# Side-chain swaps in a nanobody against MraZ

The target is the bacterial transcriptional regulator MraZ.

Target sequence: MFTGKYIHSVDEKNRIIIPSKFRDGLSQGAYITLGLDQCLTIYPLDEWNKFIEKTLQLNTNLADVRKFIRTISSNAVECSFDKQGRVSLPLELMEIANIKGECVIIGNLDTIEIWSKQRWEDYSSDPSATFEELAEKLAK

Starting nanobody (the binder), numbered sequentially along the chain: EVQLVESGGGLVQAGESLRLSCAASGSDEIFFLMGWYRQPPGKQREGVAAISIFGDTVYAESVKGRFAISKANAKNTVYLQMNSLRPEDTAVYYCKVSFLGRSYWGQGTQVTVSS

In silico complex, binder last:
Amino acid sequence: MFTGKYIHSVDEKNRIIIPSKFRDGLSQGAYITLGLDQCLTIYPLDEWNKFIEKTLQLNTNLADVRKFIRTISSNAVECSFDKQGRVSLPLELMEIANIKGECVIIGNLDTIEIWSKQRWEDYSSDPSATFEELAEKLAK
Amino acid sequence: EVQLVESGGGLVQAGESLRLSCAASGSDEIFFLMGWYRQPPGKQREGVAAISIFGDTVYAESVKGRFAISKANAKNTVYLQMNSLRPEDTAVYYCKVSFLGRSYWGQGTQVTVSS
Repeated sequence: MFTGKYIHSVDEKNRIIIPSKFRDGLSQGAYITLGLDQCLTIYPLDEWNKFIEKTLQLNTNLADVRKFIRTISSNAVECSFDKQGRVSLPLELMEIANIKGECVIIGNLDTIEIWSKQRWEDYSSDPSATFEELAEKLAK
Repeated sequence: EVQLVESGGGLVQAGESLRLSCAASGSDEIFFLMGWYRQPPGKQREGVAAISIFGDTVYAESVKGRFAISKANAKNTVYLQMNSLRPEDTAVYYCKVSFLGRSYWGQGTQVTVSS
């Protein structure tokens, strides 16, 4: 279970420190992918497997399921941690999530999110942010 | 490039119903989350209802029991059935669809509920 908010910067090699408090929960492996709208999401391996199993049970046609799985899989990267507990962020994901410089790293119970500081400030100040949080739970 | 087209807005009297629709075109993506938001006159935009790719829904407290969101995946279309309309439901209604790392907004459709 991940909780808390931390601020770290991405370094010149596109790496960011994962808070030490979160590292035990990632010891069995982890995947990083795009979040729904605006951030990167790190899934522990067991949570990643649960998410994949849920998507395989979608009640839609096979072509749509195949396309959805292909899109998710092509945007997901297995996390690689160095000795200091930094994770390398794929450039394509960084560009889509506008990740540069200062980031906000938050525990979201089952997952970890990495936000650009500007997008986090925009999200947190949005009067509909509570609704957005409830809506995002529907897609986990 | 994704484009969203809302329709179904208009002027109605309190107690009547409207059905909004929002069709996504220009993409073969399957949207992860679809929803409706509204901006009442002189106020900030607020969430109304959302539906996920898994079919689960959430509603703003002010519309629970009166509004129903649904989707037609084959048409990339989301609907909002608005029943028992009240003057405070008057707003520009926007649809929003979300994919991984991206979201798209419609141009909005006016709903006006007279007393």

Nothing here has been measured in a lab: all structures and outcomes are computed predictions.

## Trial 1: Thr57Ser

Following Thr57Ser, the binder is predicted to bind about as strongly as the parent sequence, meaning the best design so far. This CDR2 position only grazes target Leu138 with either side chain, so threonine's extra methyl group probably contributes little. The parent sequence stays.

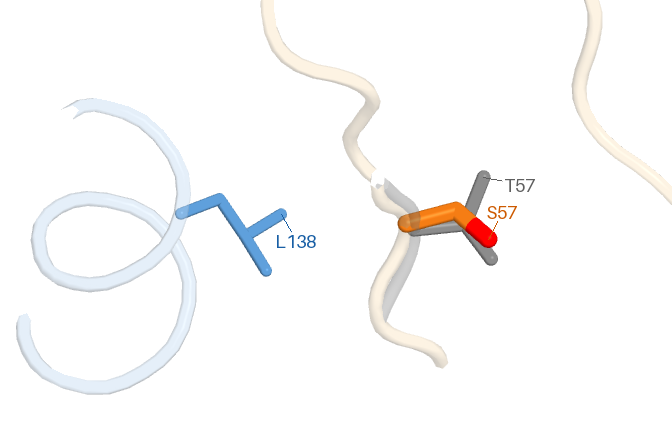
Thr57Ser near target Leu138, with the old side chain gray, the new one orange and target residues blue. These views use one predicted model apiece and draw its polar contacts as dashes; the text counts only contacts that most of the models share.

## Trial 2: Ser52Gly

The predicted outcome for Ser52Gly is a wash. In CDR2, Ser52 touches target Leu138 and Ala139 and hydrogen-bonds to the Leu138 backbone, whereas glycine merely brushes Leu138. Contacts shift elsewhere, with binder Leu33 and Ile53 reaching those target residues, which may compensate. Serine is retained.

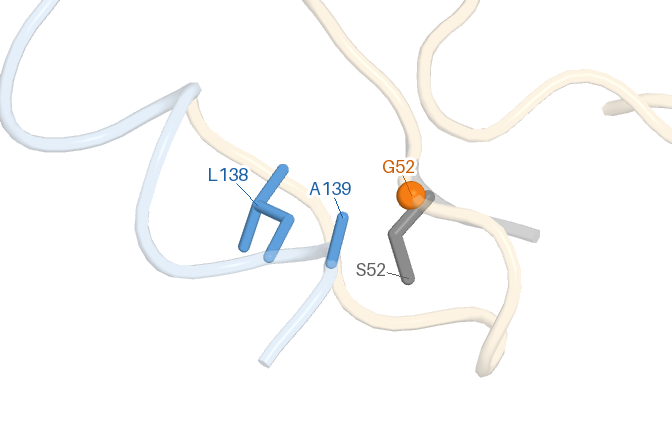
Ser52Gly beside target Leu138 and Ala139.

## Trial 3: Ala50Leu

Ala50Leu is a large setback for predicted binding. The small CDR2 alanine rests against target Phe131, and the leucine variant has no reliable modelled pose. Leucine suits aromatic neighbours chemically, so lack of room is the likelier problem. Ala50 stays.

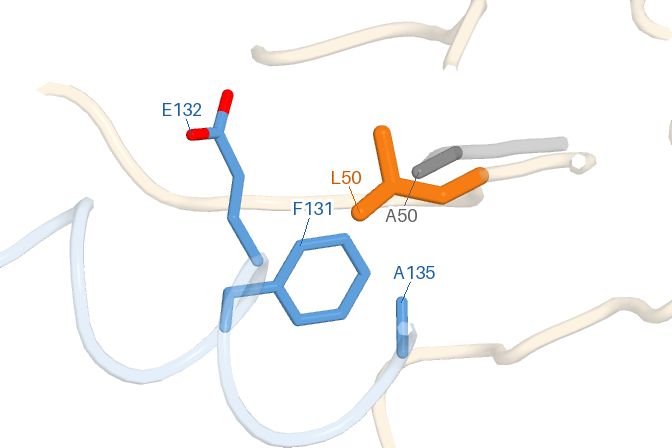
Ala50Leu with target Phe131, Glu132 and Ala135.

## Trial 4: Gly101Leu

After Gly101Leu, the binder is expected to bind far more weakly. Gly101 in CDR3 forms a backbone-to-backbone hydrogen bond with target Gly35, while the variant cannot be placed with confidence. Such a close approach may depend on glycine's tiny size or backbone freedom. The swap is dropped.

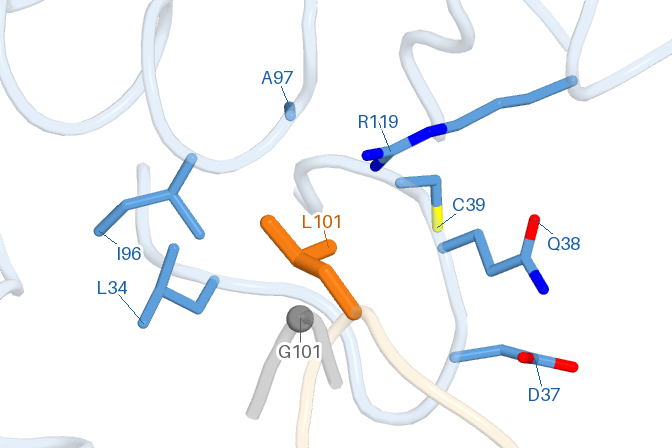
Gly101Leu among target residues including Leu34, Asp37 and Gln38.

## Trial 5: Phe54Ser

Against the parent sequence, Phe54Ser is a predicted loss. The CDR2 phenylalanine lies against target Lys54, Thr55, Leu58 and Ala139. The variant's pose is uncertain, but a small polar serine would presumably leave much of that surface uncovered. Phe54 remains.

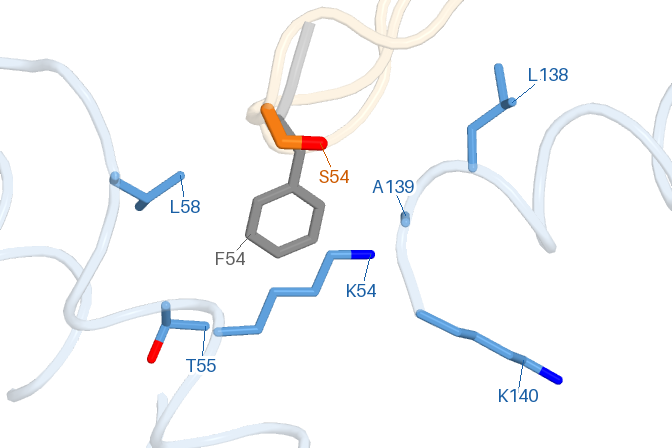
Phe54Ser laid onto the parent sequence's pose, near target Lys54, Thr55, Leu58 and Ala139.

## Trial 6: Ile30Leu

Introduced into this binder, Ile30Leu is neutral for predicted binding. Both CDR1 side chains contact target Asp64 and Phe68, and leucine also reaches Val65. Elsewhere, binder Phe99 meets target Phe68, while binder Asp28 loses its backbone hydrogen bond to target Lys67. These shifts may cancel, and the parent sequence stands.

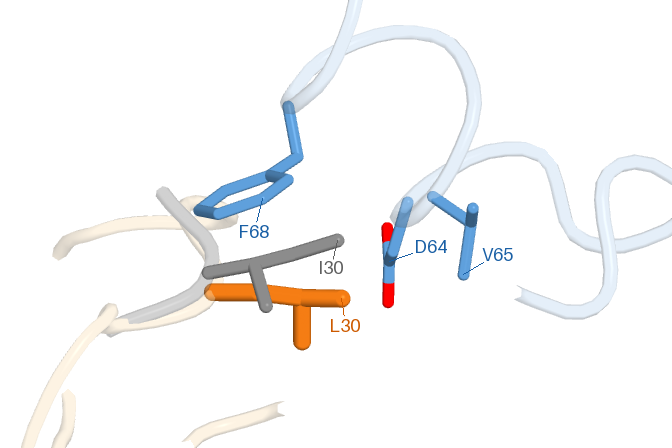
Ile30Leu beside target Asp64, Val65 and Phe68.

## Trial 7: Phe32Met

With Phe32Met, the binder is predicted to bind more strongly. Methionine keeps this CDR1 position's contacts with target Leu36 and Phe68 and adds Phe51 and Ala139. A flexible chain plausibly follows this hydrophobic surface better than a rigid ring. Binder Phe99 and Asp28 shift as in trial 6. This variant becomes the parent sequence.

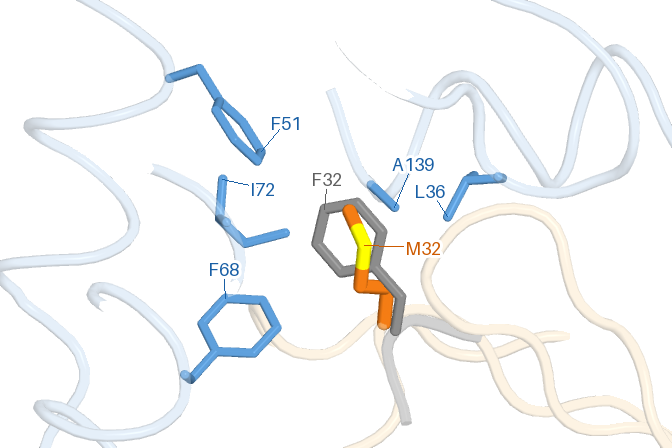
Phe32Met among target Leu36, Phe51, Phe68, Ile72 and Ala139.

## Trial 8: Ala50Thr

The computed result for Ala50Thr is a large loss. Alanine's contact with target Phe131 again gives way to an unreliable pose. Both hydrophobic leucine and smaller, polar threonine fare badly, which suggests room for little more than a methyl group. Alanine is kept.

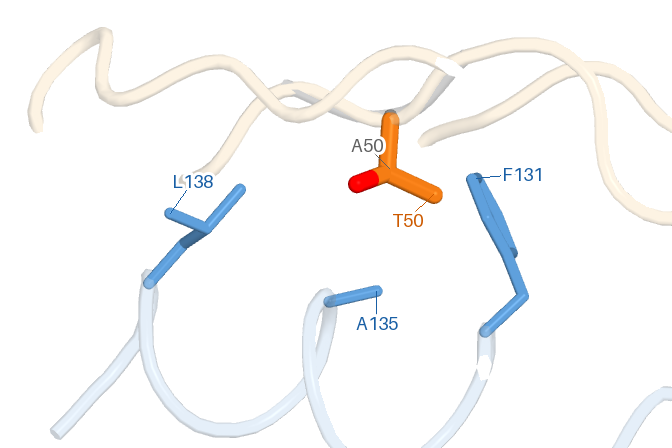
Ala50Thr laid onto the parent sequence's pose, near target Phe131, Ala135 and Leu138.

## Trial 9: Ser52Asn+Gly101Phe

Together, Ser52Asn+Gly101Phe is a major setback for predicted binding, with no dependable pose. In the parent sequence, Ser52 hydrogen-bonds to the target's Leu138 backbone, and Gly101 to the backbone of target Gly35 and Leu36. Crowding at position 101 would fit trial 4, but asparagine may also contribute. Neither swap is kept.

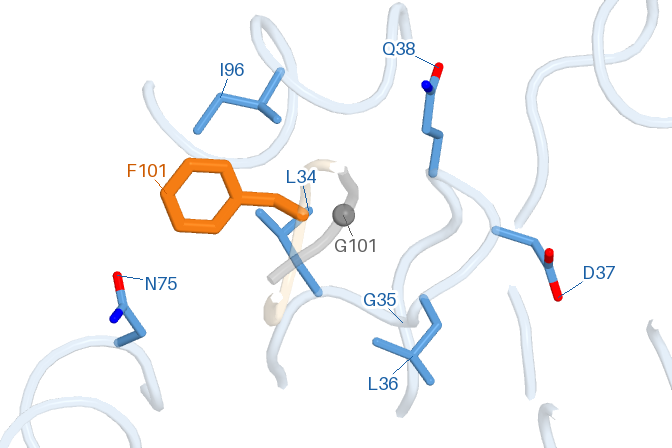
Gly101Phe near target residues including Leu34, Gly35 and Leu36.

## Trial 10: Ile30Leu+Val58Leu

Following Ile30Leu+Val58Leu, modelled binding is stronger. Position 30, now touching only target Asp64, adds Val65 and Phe68. In CDR2, position 58 keeps target Phe131, Leu134 and Ala135 but gives up Leu138. Binder Leu100 also reaches target Asn75.

Leucine may fit these largely hydrophobic patches better. Ile30Leu was neutral alone, but that preceded Met32, so neither swap can take sole credit. Both enter the parent sequence.

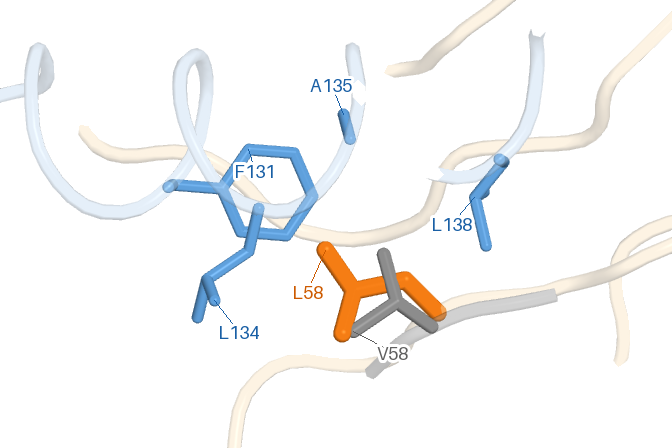
Val58Leu against target Phe131, Leu134, Ala135 and Leu138.

## Trial 11: Leu33Phe+Ile51Tyr

The predicted outcome for Leu33Phe+Ile51Tyr is a heavy loss, and the variant's placement is uncertain. Leu33 in CDR1 nestles against target Leu36, Ala135 and Glu136, while Ile51 in CDR2 only skims target Leu138. Either new ring could crowd the interface or disturb the nanobody itself. Both swaps are discarded.

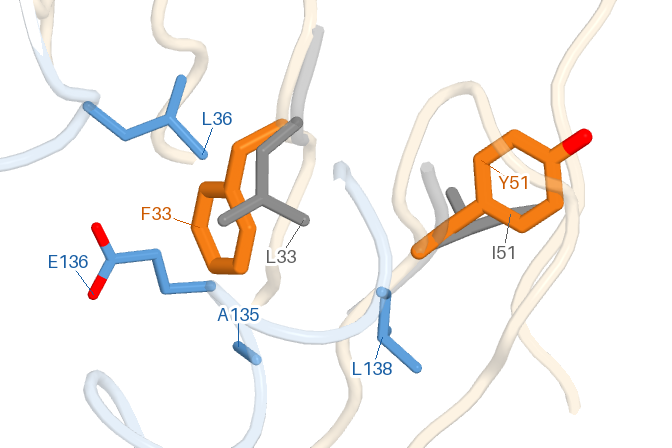
Leu33Phe+Ile51Tyr laid onto the parent sequence's pose, near target Leu36, Ala135, Glu136 and Leu138.

## Trial 12: Phe54Trp+Leu58Asp

Phe54Trp+Leu58Asp sets predicted binding back. Tryptophan retains phenylalanine's contacts with target Phe51, Lys54, Thr55, Leu58 and Ala139, and adds a hydrogen bond to the target's Lys54 backbone. Aspartate trades target Phe131, Leu134 and Ala135 for Leu138 alone. A charge beside that hydrophobic patch is a plausible cause, though the swaps are not tested separately. The parent sequence is unchanged.

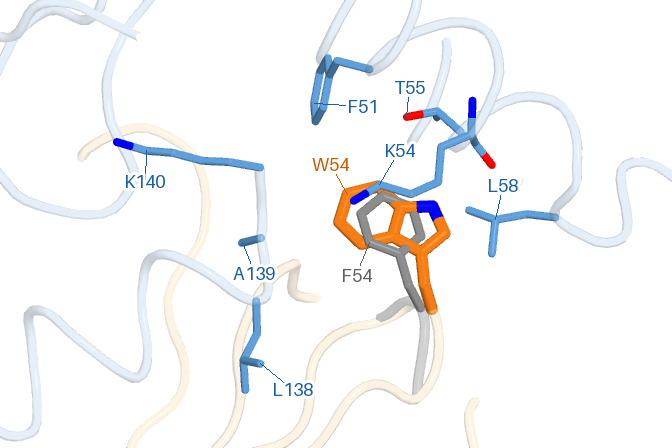
Phe54Trp among target residues including Phe51, Lys54, Thr55 and Leu58.

## Trial 13: Ile53Lys

After Ile53Lys, the binder is expected to bind much more weakly, and no trustworthy pose emerges. Ile53 in CDR2 sits against target Leu58 and Phe68. Lysine would probably have to shed water from its charged tip without a compensating partner there. Isoleucine stays.

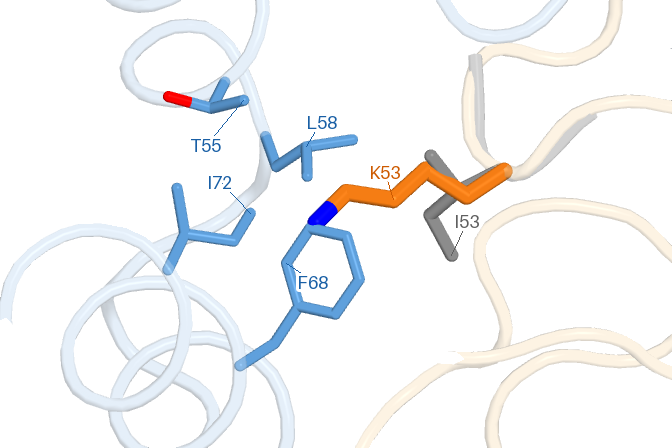
Ile53Lys laid onto the parent sequence's pose, near target Thr55, Leu58, Phe68 and Ile72.

## Trial 14: Glu29Val+Phe31Val

Relative to the parent sequence, Glu29Val+Phe31Val is a predicted gain. Neither original CDR1 residue contacts the target consistently. Val29 now meets target Lys67, Phe68 and Thr71, while Val31 still has no steady partner. Binder Asp28 gains contact with target Lys67, although binder Met32 loses target Ala139 and binder Phe99 loses target Phe68 and Thr71.

Val29's nonpolar contacts offer one explanation, but Val31 could help indirectly by reshaping the loop. Both swaps are carried forward.

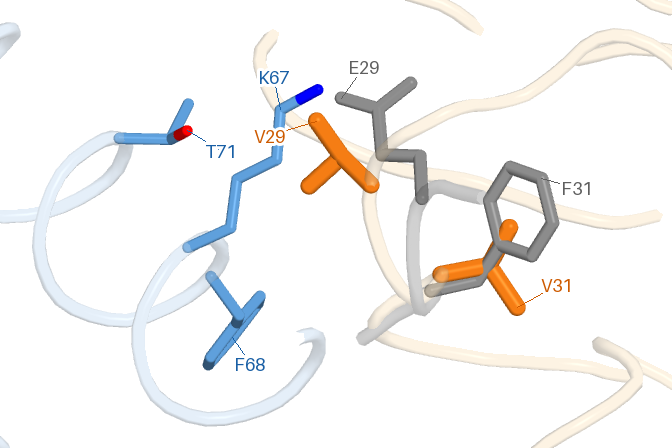
Glu29Val+Phe31Val with target Lys67, Phe68 and Thr71.

## Trial 15: Phe54Met+Tyr59Gln

In this binder, Phe54Met+Tyr59Gln is a severe setback for predicted binding, leaving the pose unresolved. Phe54 covers target Phe51, Lys54, Thr55, Leu58 and Ala139, whereas Tyr59, also in CDR2, just grazes target Phe131. Methionine may cover less than the ring does, or tyrosine may help support the loop. Neither swap is adopted.

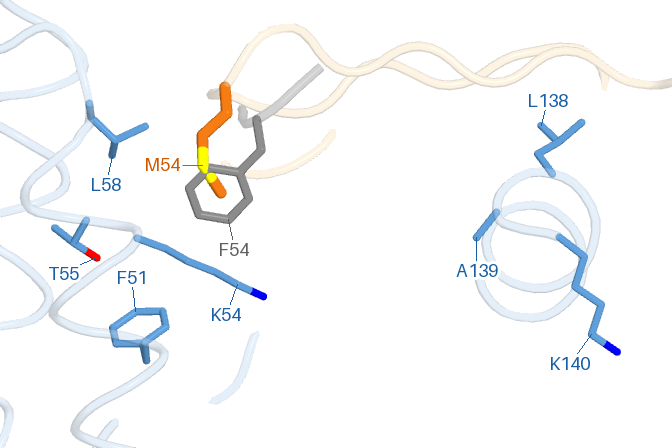
Phe54Met among target residues including Phe51, Lys54, Thr55 and Leu58.

## Trial 16: Leu58Gly

With Leu58Gly, predicted binding is far weaker, and the variant has no convincing pose. Glycine removes the side chain that covers target Phe131, Leu134 and Ala135, and may also loosen CDR2. Like trial 12, this fits a need for nonpolar bulk here. Leucine is retained.

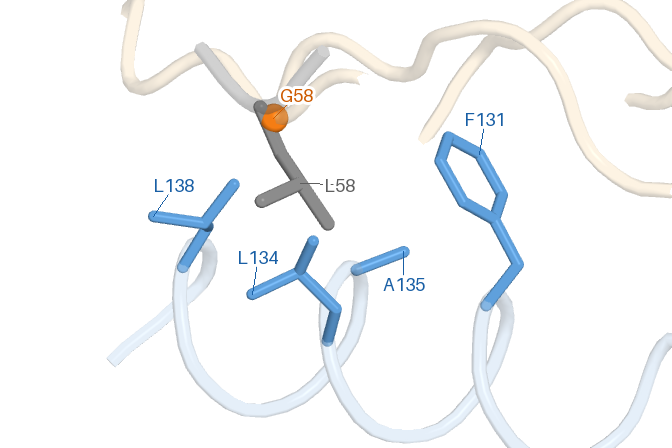
Leu58Gly beside target Phe131, Leu134, Ala135 and Leu138.

## What MraZ wants from a binder

The best design comes from trial 14 and carries Glu29Val+Ile30Leu+Phe31Val+Phe32Met+Val58Leu. It is predicted to bind far better than the starting nanobody, with a confidently modelled interface.

Final sequence: EVQLVESGGGLVQAGESLRLSCAASGSDVLVMLMGWYRQPPGKQREGVAAISIFGDTLYAESVKGRFAISKANAKNTVYLQMNSLRPEDTAVYYCKVSFLGRSYWGQGTQVTVSS

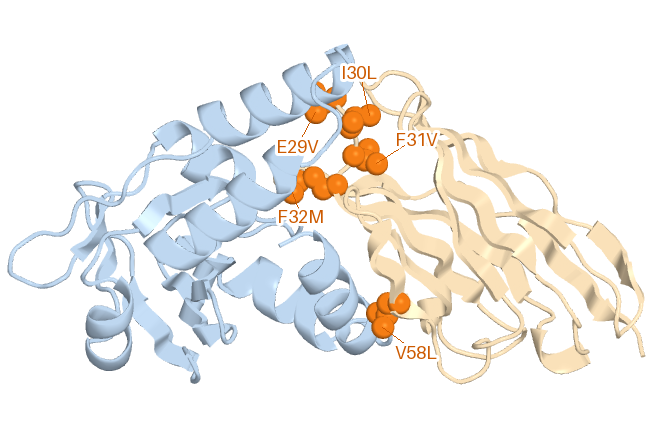
The final complex, with the target pale blue, the binder pale orange and side chains that differ from the start as orange spheres.

The predictions favor well-fitted hydrophobic side chains. Binder Val29, Leu30, Met32 and Ile53 gather around target Phe68, with flexible methionine preferred to phenylalanine at position 32. An aromatic ring at binder position 54 covers target Phe51, Lys54, Thr55 and Leu58. Binder Leu33, Ala50 and Leu58 line the target helix running from Phe131 to Ala139.

Polar contacts complete the modelled interface. Binder Asp28, Arg45 and Lys96 form salt bridges with target Lys67, Asp126 and Glu132, respectively, although no trial swaps them. Binder Gly101 bonds to the backbone of target Gly35, while Ser52's hydrogen bond appears dispensable.

On the binder, the predictions favor keeping alanine at 50 and glycine at 101, and avoiding extra bulk at either. They also argue against stripping the side chains at 54 or 58, and against charge at 53 and probably 58.